This site asks a binder to cover nonpolar side chains on a largely helical surface while accommodating the charged and polar groups scattered among them. The target is the Ti-type conjugative transfer relaxase TraA of Sphingobium yanoikuyae, possibly a single domain of it, and the binder is a nanobody. All structures and outcomes here are computed from models of the interface, not measured.

Target sequence: MKGGIHRISSDRFIADWQSSDSQRQALSRSGDHNASGKVREAMAGMAKGLERDPQLESLLRNRTQELGLSSQSGQSLSQDLQRHLGRSLGRGLGL

Starting nanobody: DVQLQASGGGSVQAGGSLRLSCVASQNIPSNSAMGWYRQVPGSQRERVALILKLRTIYAGSVEGRFTISRDNAKNSIYLQMNNLKPEDSAVYYCRAFDYGDYWGQGTQVTVSS

The predicted pose of the binder on its target:
Amino acid sequence: MKGGIHRISSDRFIADWQSSDSQRQALSRSGDHNASGKVREAMAGMAKGLERDPQLESLLRNRTQELGLSSQSGQSLSQDLQRHLGRSLGRGLGL
Amino acid sequence: DVQLQASGGGSVQAGGSLRLSCVASQNIPSNSAMGWYRQVPGSQRERVALILKLRTIYAGSVEGRFTISRDNAKNSIYLQMNNLKPEDSAVYYCRAFDYGDYWGQGTQVTVSS
């Protein structure tokens, strides 16, 4: 089941996203909302980068549960990921 | 399961430098979240510097004077502290927080004017 260079790139994106999301949440739980917000901004930049990498974006569409998305939408993966970051952060913290 | 050993503290005069080290008991992946915190008696621990997957973060009071770094071959992070001021006096703790939340015992830094 090896996907060559494209599989390696999508695996790397998912690993970086998951580790950064874990770090963002850990900073929030310890009360460091400033640092958590800076991680969220960096993750939003990763998501926007998909707008310039359609091959990677296409591979990731088959793996959206690994990125924390539970539903499909008619919008781009970049927008779904950015919406997920906003939903999980701003509403619970009042920021 | 992960044990963190901080060292390198001591007494210096204002304007001096110290380098703190933190060694982990196990291999720490290169993208692991680690950092330095400090505490003066009667206060909560404050974040000094973090080395994270996507970026490095500093407290405003130390930016430009302190540098966090990582050496994966030695399972270590460091804090280079330059131009030290008396208000930098504190116990410094290292932290690792990707899988679980682990703290070192701390190392005292004392800066005299």

Numbering runs sequentially along each chain, without an antibody scheme. Every edit is made in the binder and judged against the running best, initially the starting nanobody.

## Round 1

L52->H + F97->W + D98->N scores far below the starting design. Originally, binder L52 in CDR2 and D98 in CDR3 both meet target Q23, the latter through a hydrogen bond, while binder F97 rests on target A26 and L27. The variant cannot be placed reliably, so contacts do not reveal which edit is responsible.

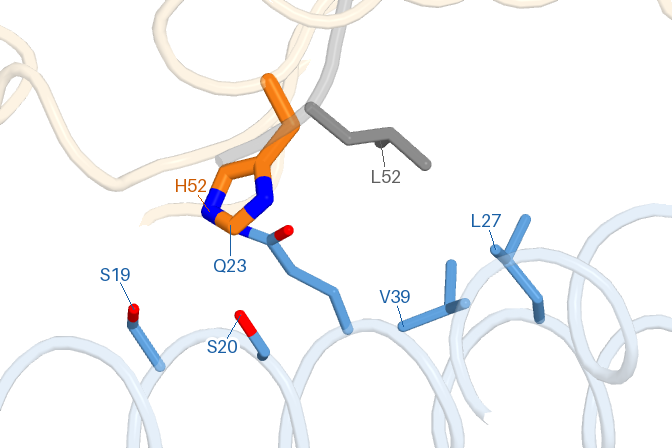
L52->H overlaid on the earlier pose, with the old side chain gray, the new one orange, and target S19, S20, Q23, L27 and V39 blue. Here and below, any dashes link polar atoms that lie close in one sampled model; some don't hold up in repeat predictions, and the text doesn't count them.

## Round 2

With S30->A + N31->S + S32->P, the modelled interface improves, and this CDR1 variant becomes the running best. Binder position 31 trades a backbone hydrogen bond to target Q23 for a glancing contact, while binder A30 and P32 have no lasting partner. The contacts do not explain the gain. Proline may restrain the loop, but its effect is not isolated.

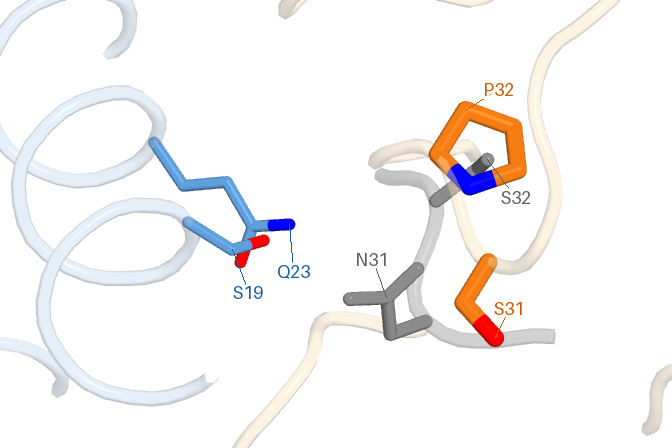
N31->S + S32->P beside target S19 and Q23.

## Round 3

The predicted effect of L50->S + L54->Y is strongly negative. Both leucines lie in CDR2: L50 covers target L27, and L54 nestles among target S20, A42, M43 and M46. No dependable pose remains. Serine removes nonpolar surface and tyrosine adds a bulky ring, either of which could disturb the fit.

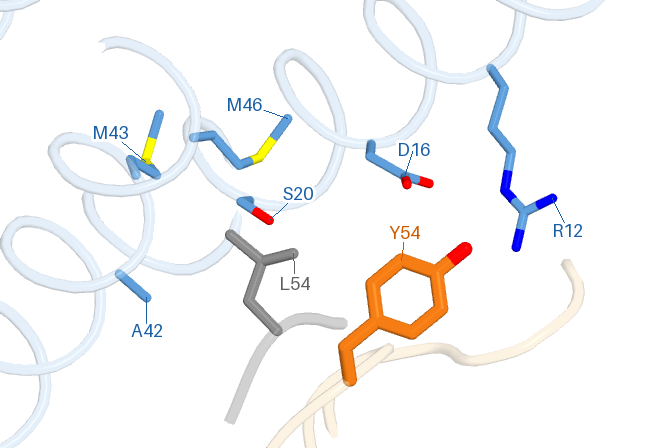
L54->Y overlaid on the earlier pose, near target S20, A42, M43 and M46.

## Round 4

L52->G + R95->K scores far below the running best. Binder L52 had leaned on target Q23, whereas R95 in CDR3 only brushed target S30. The variant's placement is uncertain. Loss of the leucine side chain is a plausible cause, although the lysine may contribute.

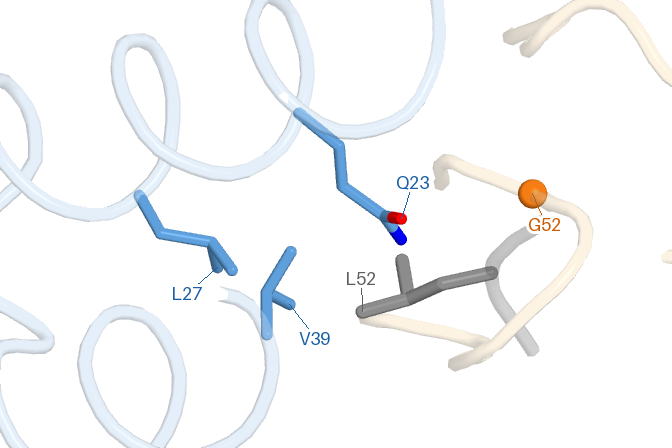
L52->G with target Q23, L27 and V39.

## Round 5

A33->G + R55->G leaves the modelled interface about level and is not kept. Glycine at CDR1 position 33 loosens contact with target Q23. Binder R55 in CDR2, initially against target K38, now forms a salt bridge with target E41 and touches A42 in the running best; glycine gives up both. These contacts may bring little net benefit, unless the edits offset each other.

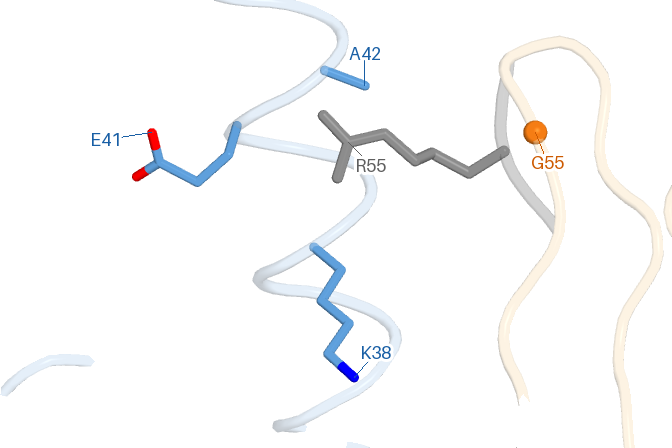
R55->G with target K38, E41 and A42.

## Round 6

The modelled interface deteriorates sharply with L52->R alone. The leucine's contact with target Q23 gives way to a complex with no reliable arrangement. A long, charged side chain probably suits this space less well than a compact nonpolar one.

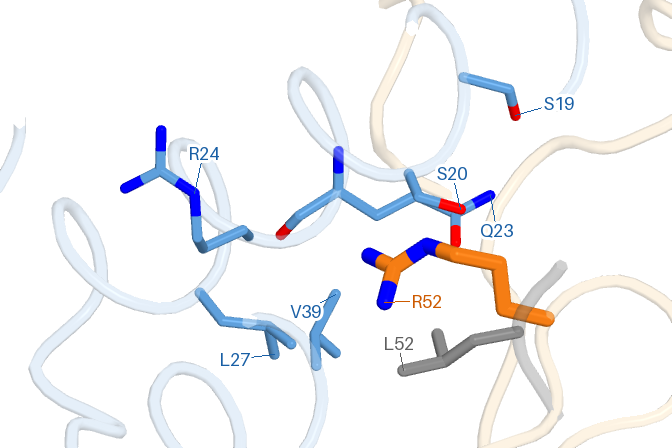
L52->R overlaid on the earlier pose, near target Q23, R24, L27 and V39.

## Round 7

R55->I has a positive predicted effect and is carried forward. The salt bridge to target E41 disappears, and isoleucine lies against target K38, V39 and A42. A branched hydrocarbon plausibly suits valine, alanine and the aliphatic stem of lysine, gaining more from burial than arginine gains from an ion pair that competes with water.

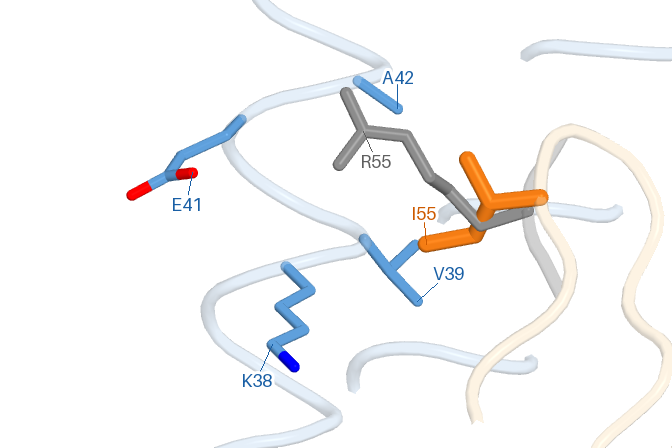
R55->I with target K38, V39, E41 and A42.

## Round 8

P29->S + D98->N scores about the same as the running best, which stands. Binder position 29 in CDR1 has no persistent target contact in either form. Binder D98 had hydrogen-bonded to target S22 and Q23, while asparagine only skims these and S19, suggesting that those bonds are dispensable.

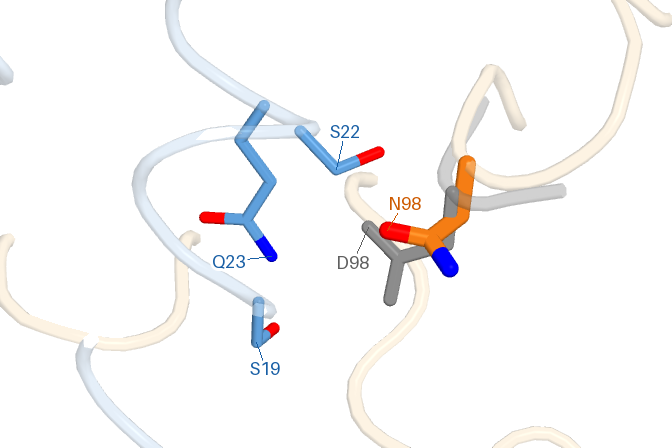
D98->N beside target S19, S22 and Q23.

## Round 9

L54->M + I57->F has a large negative predicted effect. Methionine keeps target A42 and M46 and reaches D16, but loses S20 and M43. Also in CDR2, phenylalanine retains target K38 but loses A35. Both replacements are nonpolar, so shape appears to matter at one or both positions.

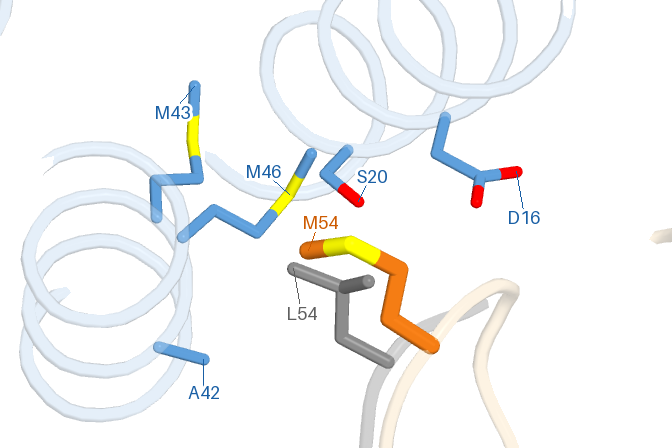
L54->M with target D16, S20, A42, M43 and M46.

## Round 10

L54->D scores far below the running best. Aspartate holds none of the leucine's contacts with target S20, A42, M43 and M46, probably because burying a carboxylate among methionines is costly. Binder K53 also loses its backbone hydrogen bond to target Q23, and binder I55 leaves target K38 and V39. New CDR3 contacts with target Q23 and S19 do not compensate.

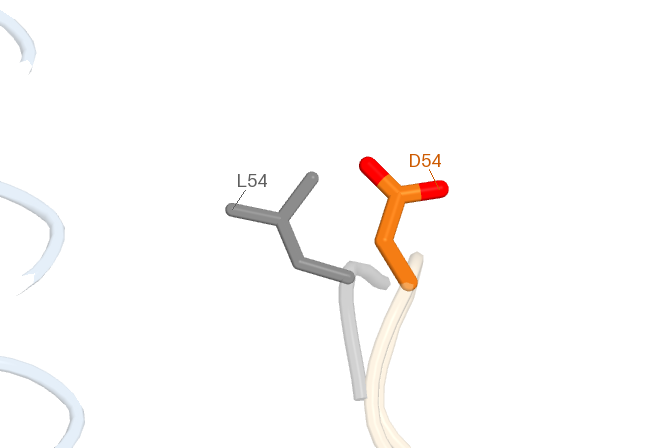
L54->D, with the old binder overlaid on the new pose and no target residue near enough to draw.

## Round 11

With A33->F + I55->L + R95->E, the modelled interface deteriorates severely. Previously, binder A33 met target Q23, binder I55 covered target K38, V39 and A42, and binder R95 grazed target L27 and S30. No trustworthy pose emerges, and the effects of added bulk, altered branching and reversed charge cannot be separated.

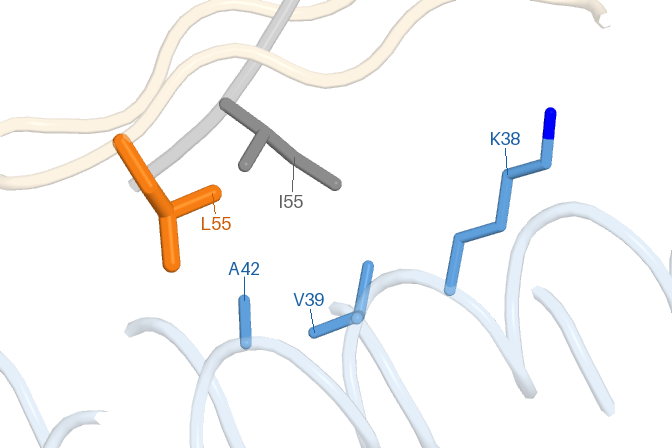
I55->L with target K38, V39 and A42.

## Round 12

The predicted effect of Y99->E is neutral, and tyrosine stays. Neither side chain at this CDR3 position engages the target consistently, which may explain why so different a residue is tolerated.

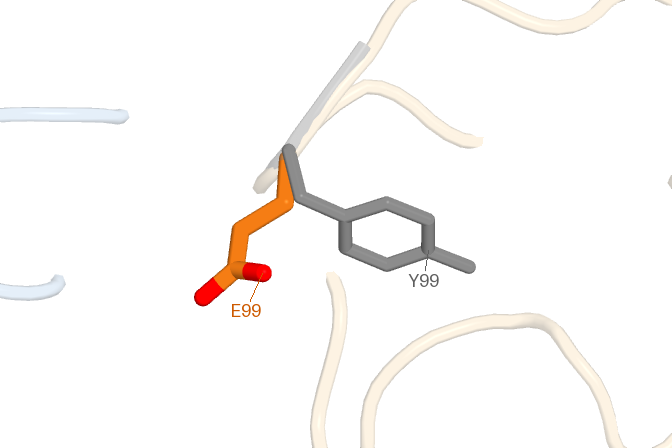
Y99->E, with no target residue near enough to draw.

## Round 13

A33->H + L54->R scores far below the running best. Histidine enlarges a residue that sat against target Q23, and arginine brings charge to the position facing target A42, M43 and M46. The resulting pose is unreliable. Harm from arginine would fit the other replacements of binder L54, but histidine may share the blame.

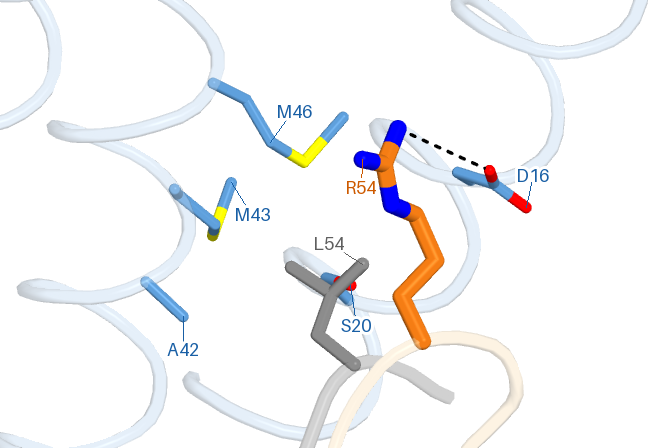
L54->R with target D16, S20, A42, M43 and M46.

## Round 14

The predicted effect of R95->N + F97->S is negative. Binder position 95 loses its faint contacts, and serine merely brushes target A26 where phenylalanine had covered target L27. Hydrogen bonds from binder R47 to target N34 and binder D98 to target Q23 vanish, although binder S31 gains a backbone bond to Q23. Uncovering the target leucine may account for part of the decline.

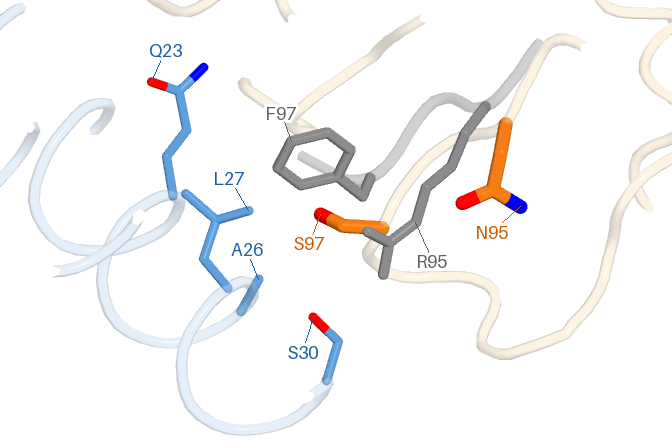
R95->N + F97->S with target Q23, A26, L27 and S30.

## Round 15

L52->D makes the modelled interface deteriorate greatly. Where leucine lay against target Q23, aspartate yields no credible pose. Since either charge is harmful alone, and the histidine and glycine variants also fare badly, this position appears to need nonpolar bulk.

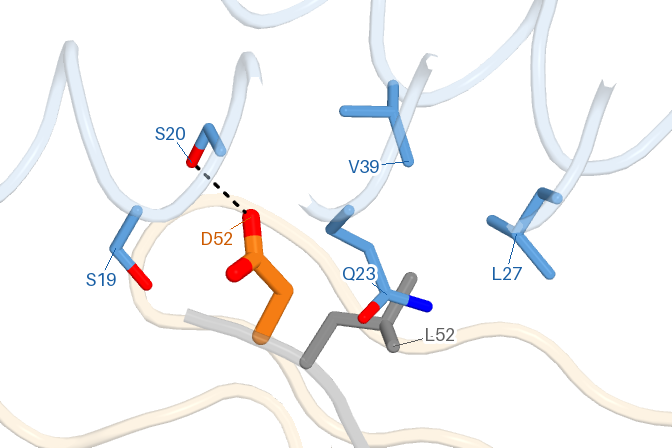
L52->D with target S19, S20, Q23, L27 and V39.

## Round 16

S31->N + K53->G + L54->Y has a strongly negative predicted effect. Asparagine makes only marginal contacts, while glycine removes the CDR2 lysine's salt bridge to target D16, and the backbone hydrogen bond to target Q23 goes too. Tyrosine hydrogen-bonds to the backbone of target A42 and keeps M46, but loses S20 and M43. Either CDR2 edit could explain the drop.

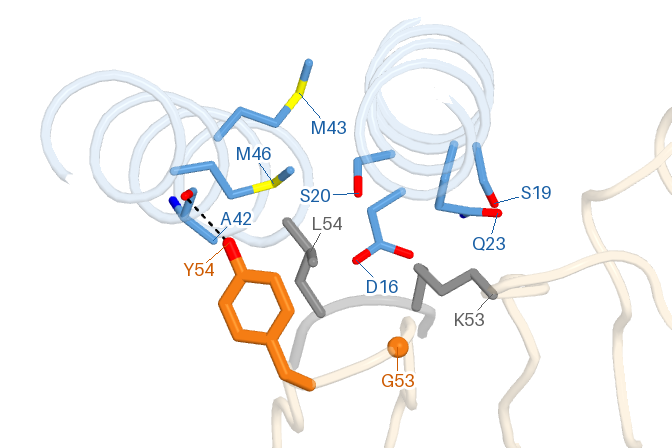
K53->G + L54->Y near target D16, S20, Q23, A42, M43 and M46.

## Round 17

P32->T + A33->V scores above the running best and replaces it. Binder T32 and A30 gain backbone hydrogen bonds to target Q23, and valine reaches target L27 as well as Q23. Binder L52 takes over contact with L27 from binder L50. Meanwhile, binder D98 loses its bond to Q23, and binder R47 approaches the like-charged target K38. A freer backbone and slightly more nonpolar bulk may outweigh these costs, though neither edit is tested alone.

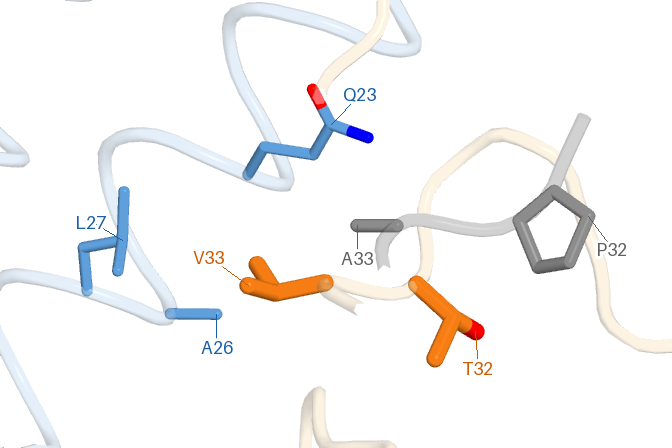
P32->T + A33->V with target Q23, A26 and L27.

## Round 18

S31->D + D98->N leaves the modelled interface essentially as good as before and is not adopted. Aspartate settles against target S19 and hydrogen-bonds to S22. Asparagine bonds to target S22 and R29 and touches A26, where binder D98 had only a backbone bond to R29. These gains may be cancelled as binder A30 loses its bond to target Q23 and binder Y99 leaves target R29.

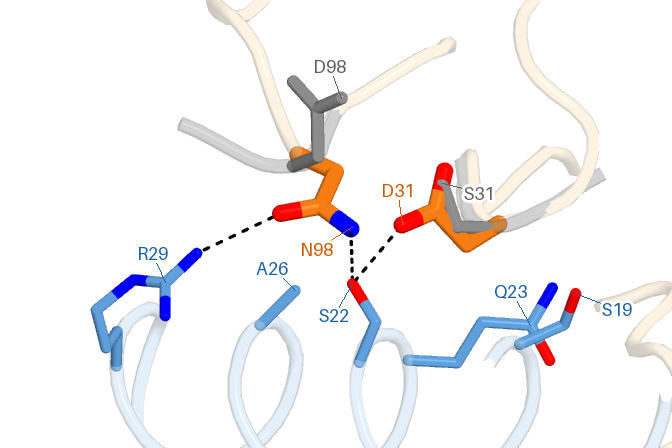
S31->D + D98->N with target S19, S22, Q23, A26 and R29.

## The resulting design

The overall best comes from round 17 and scores far above the start, with a confidently predicted interface. Its net edits are S30->A + N31->S + S32->T + A33->V + R55->I.

Final nanobody: DVQLQASGGGSVQAGGSLRLSCVASQNIPASTVMGWYRQVPGSQRERVALILKLITIYAGSVEGRFTISRDNAKNSIYLQMNNLKPEDSAVYYCRAFDYGDYWGQGTQVTVSS

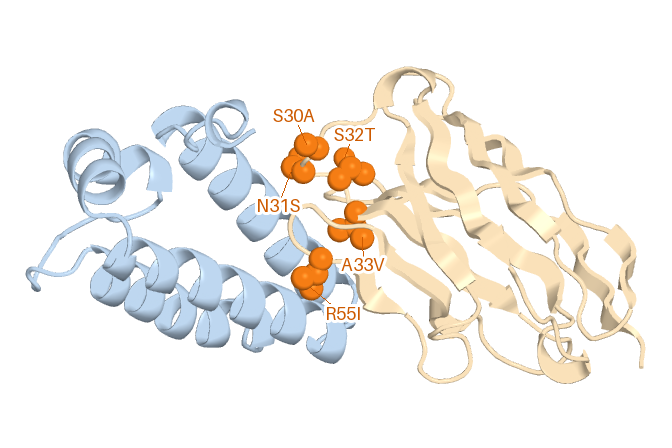
The whole final complex, with the target pale blue, the binder pale orange and side chains that differ from the start as orange spheres.

The predictions favor an aliphatic CDR2: L52 against target Q23 and L27, L54 among target S20, A42, M43 and M46, I55 on target K38 and V39, and I57 on target A35 and K38. Single edits support the choices at 52, 54 and 55. The small, branched binder V33 and aromatic F97 add cover over target L27.

Around this core, the favored model has backbone hydrogen bonds from binder A30, T32 and K53 to target Q23, and salt bridges from binder K53 to target D16 and framework R47 to target D32. Binder positions 31 and 98 appear tolerant, and extra polar contacts there bring no evident net gain.

The predictions argue most clearly against charge at binder positions 52 and 54. Combined edits also suggest avoiding rings at 33 and 57, other shapes at 54, and truncation of 52, 53 or 97. They favor closely fitting nonpolar side chains, bordered by backbone hydrogen bonds and complementary charges.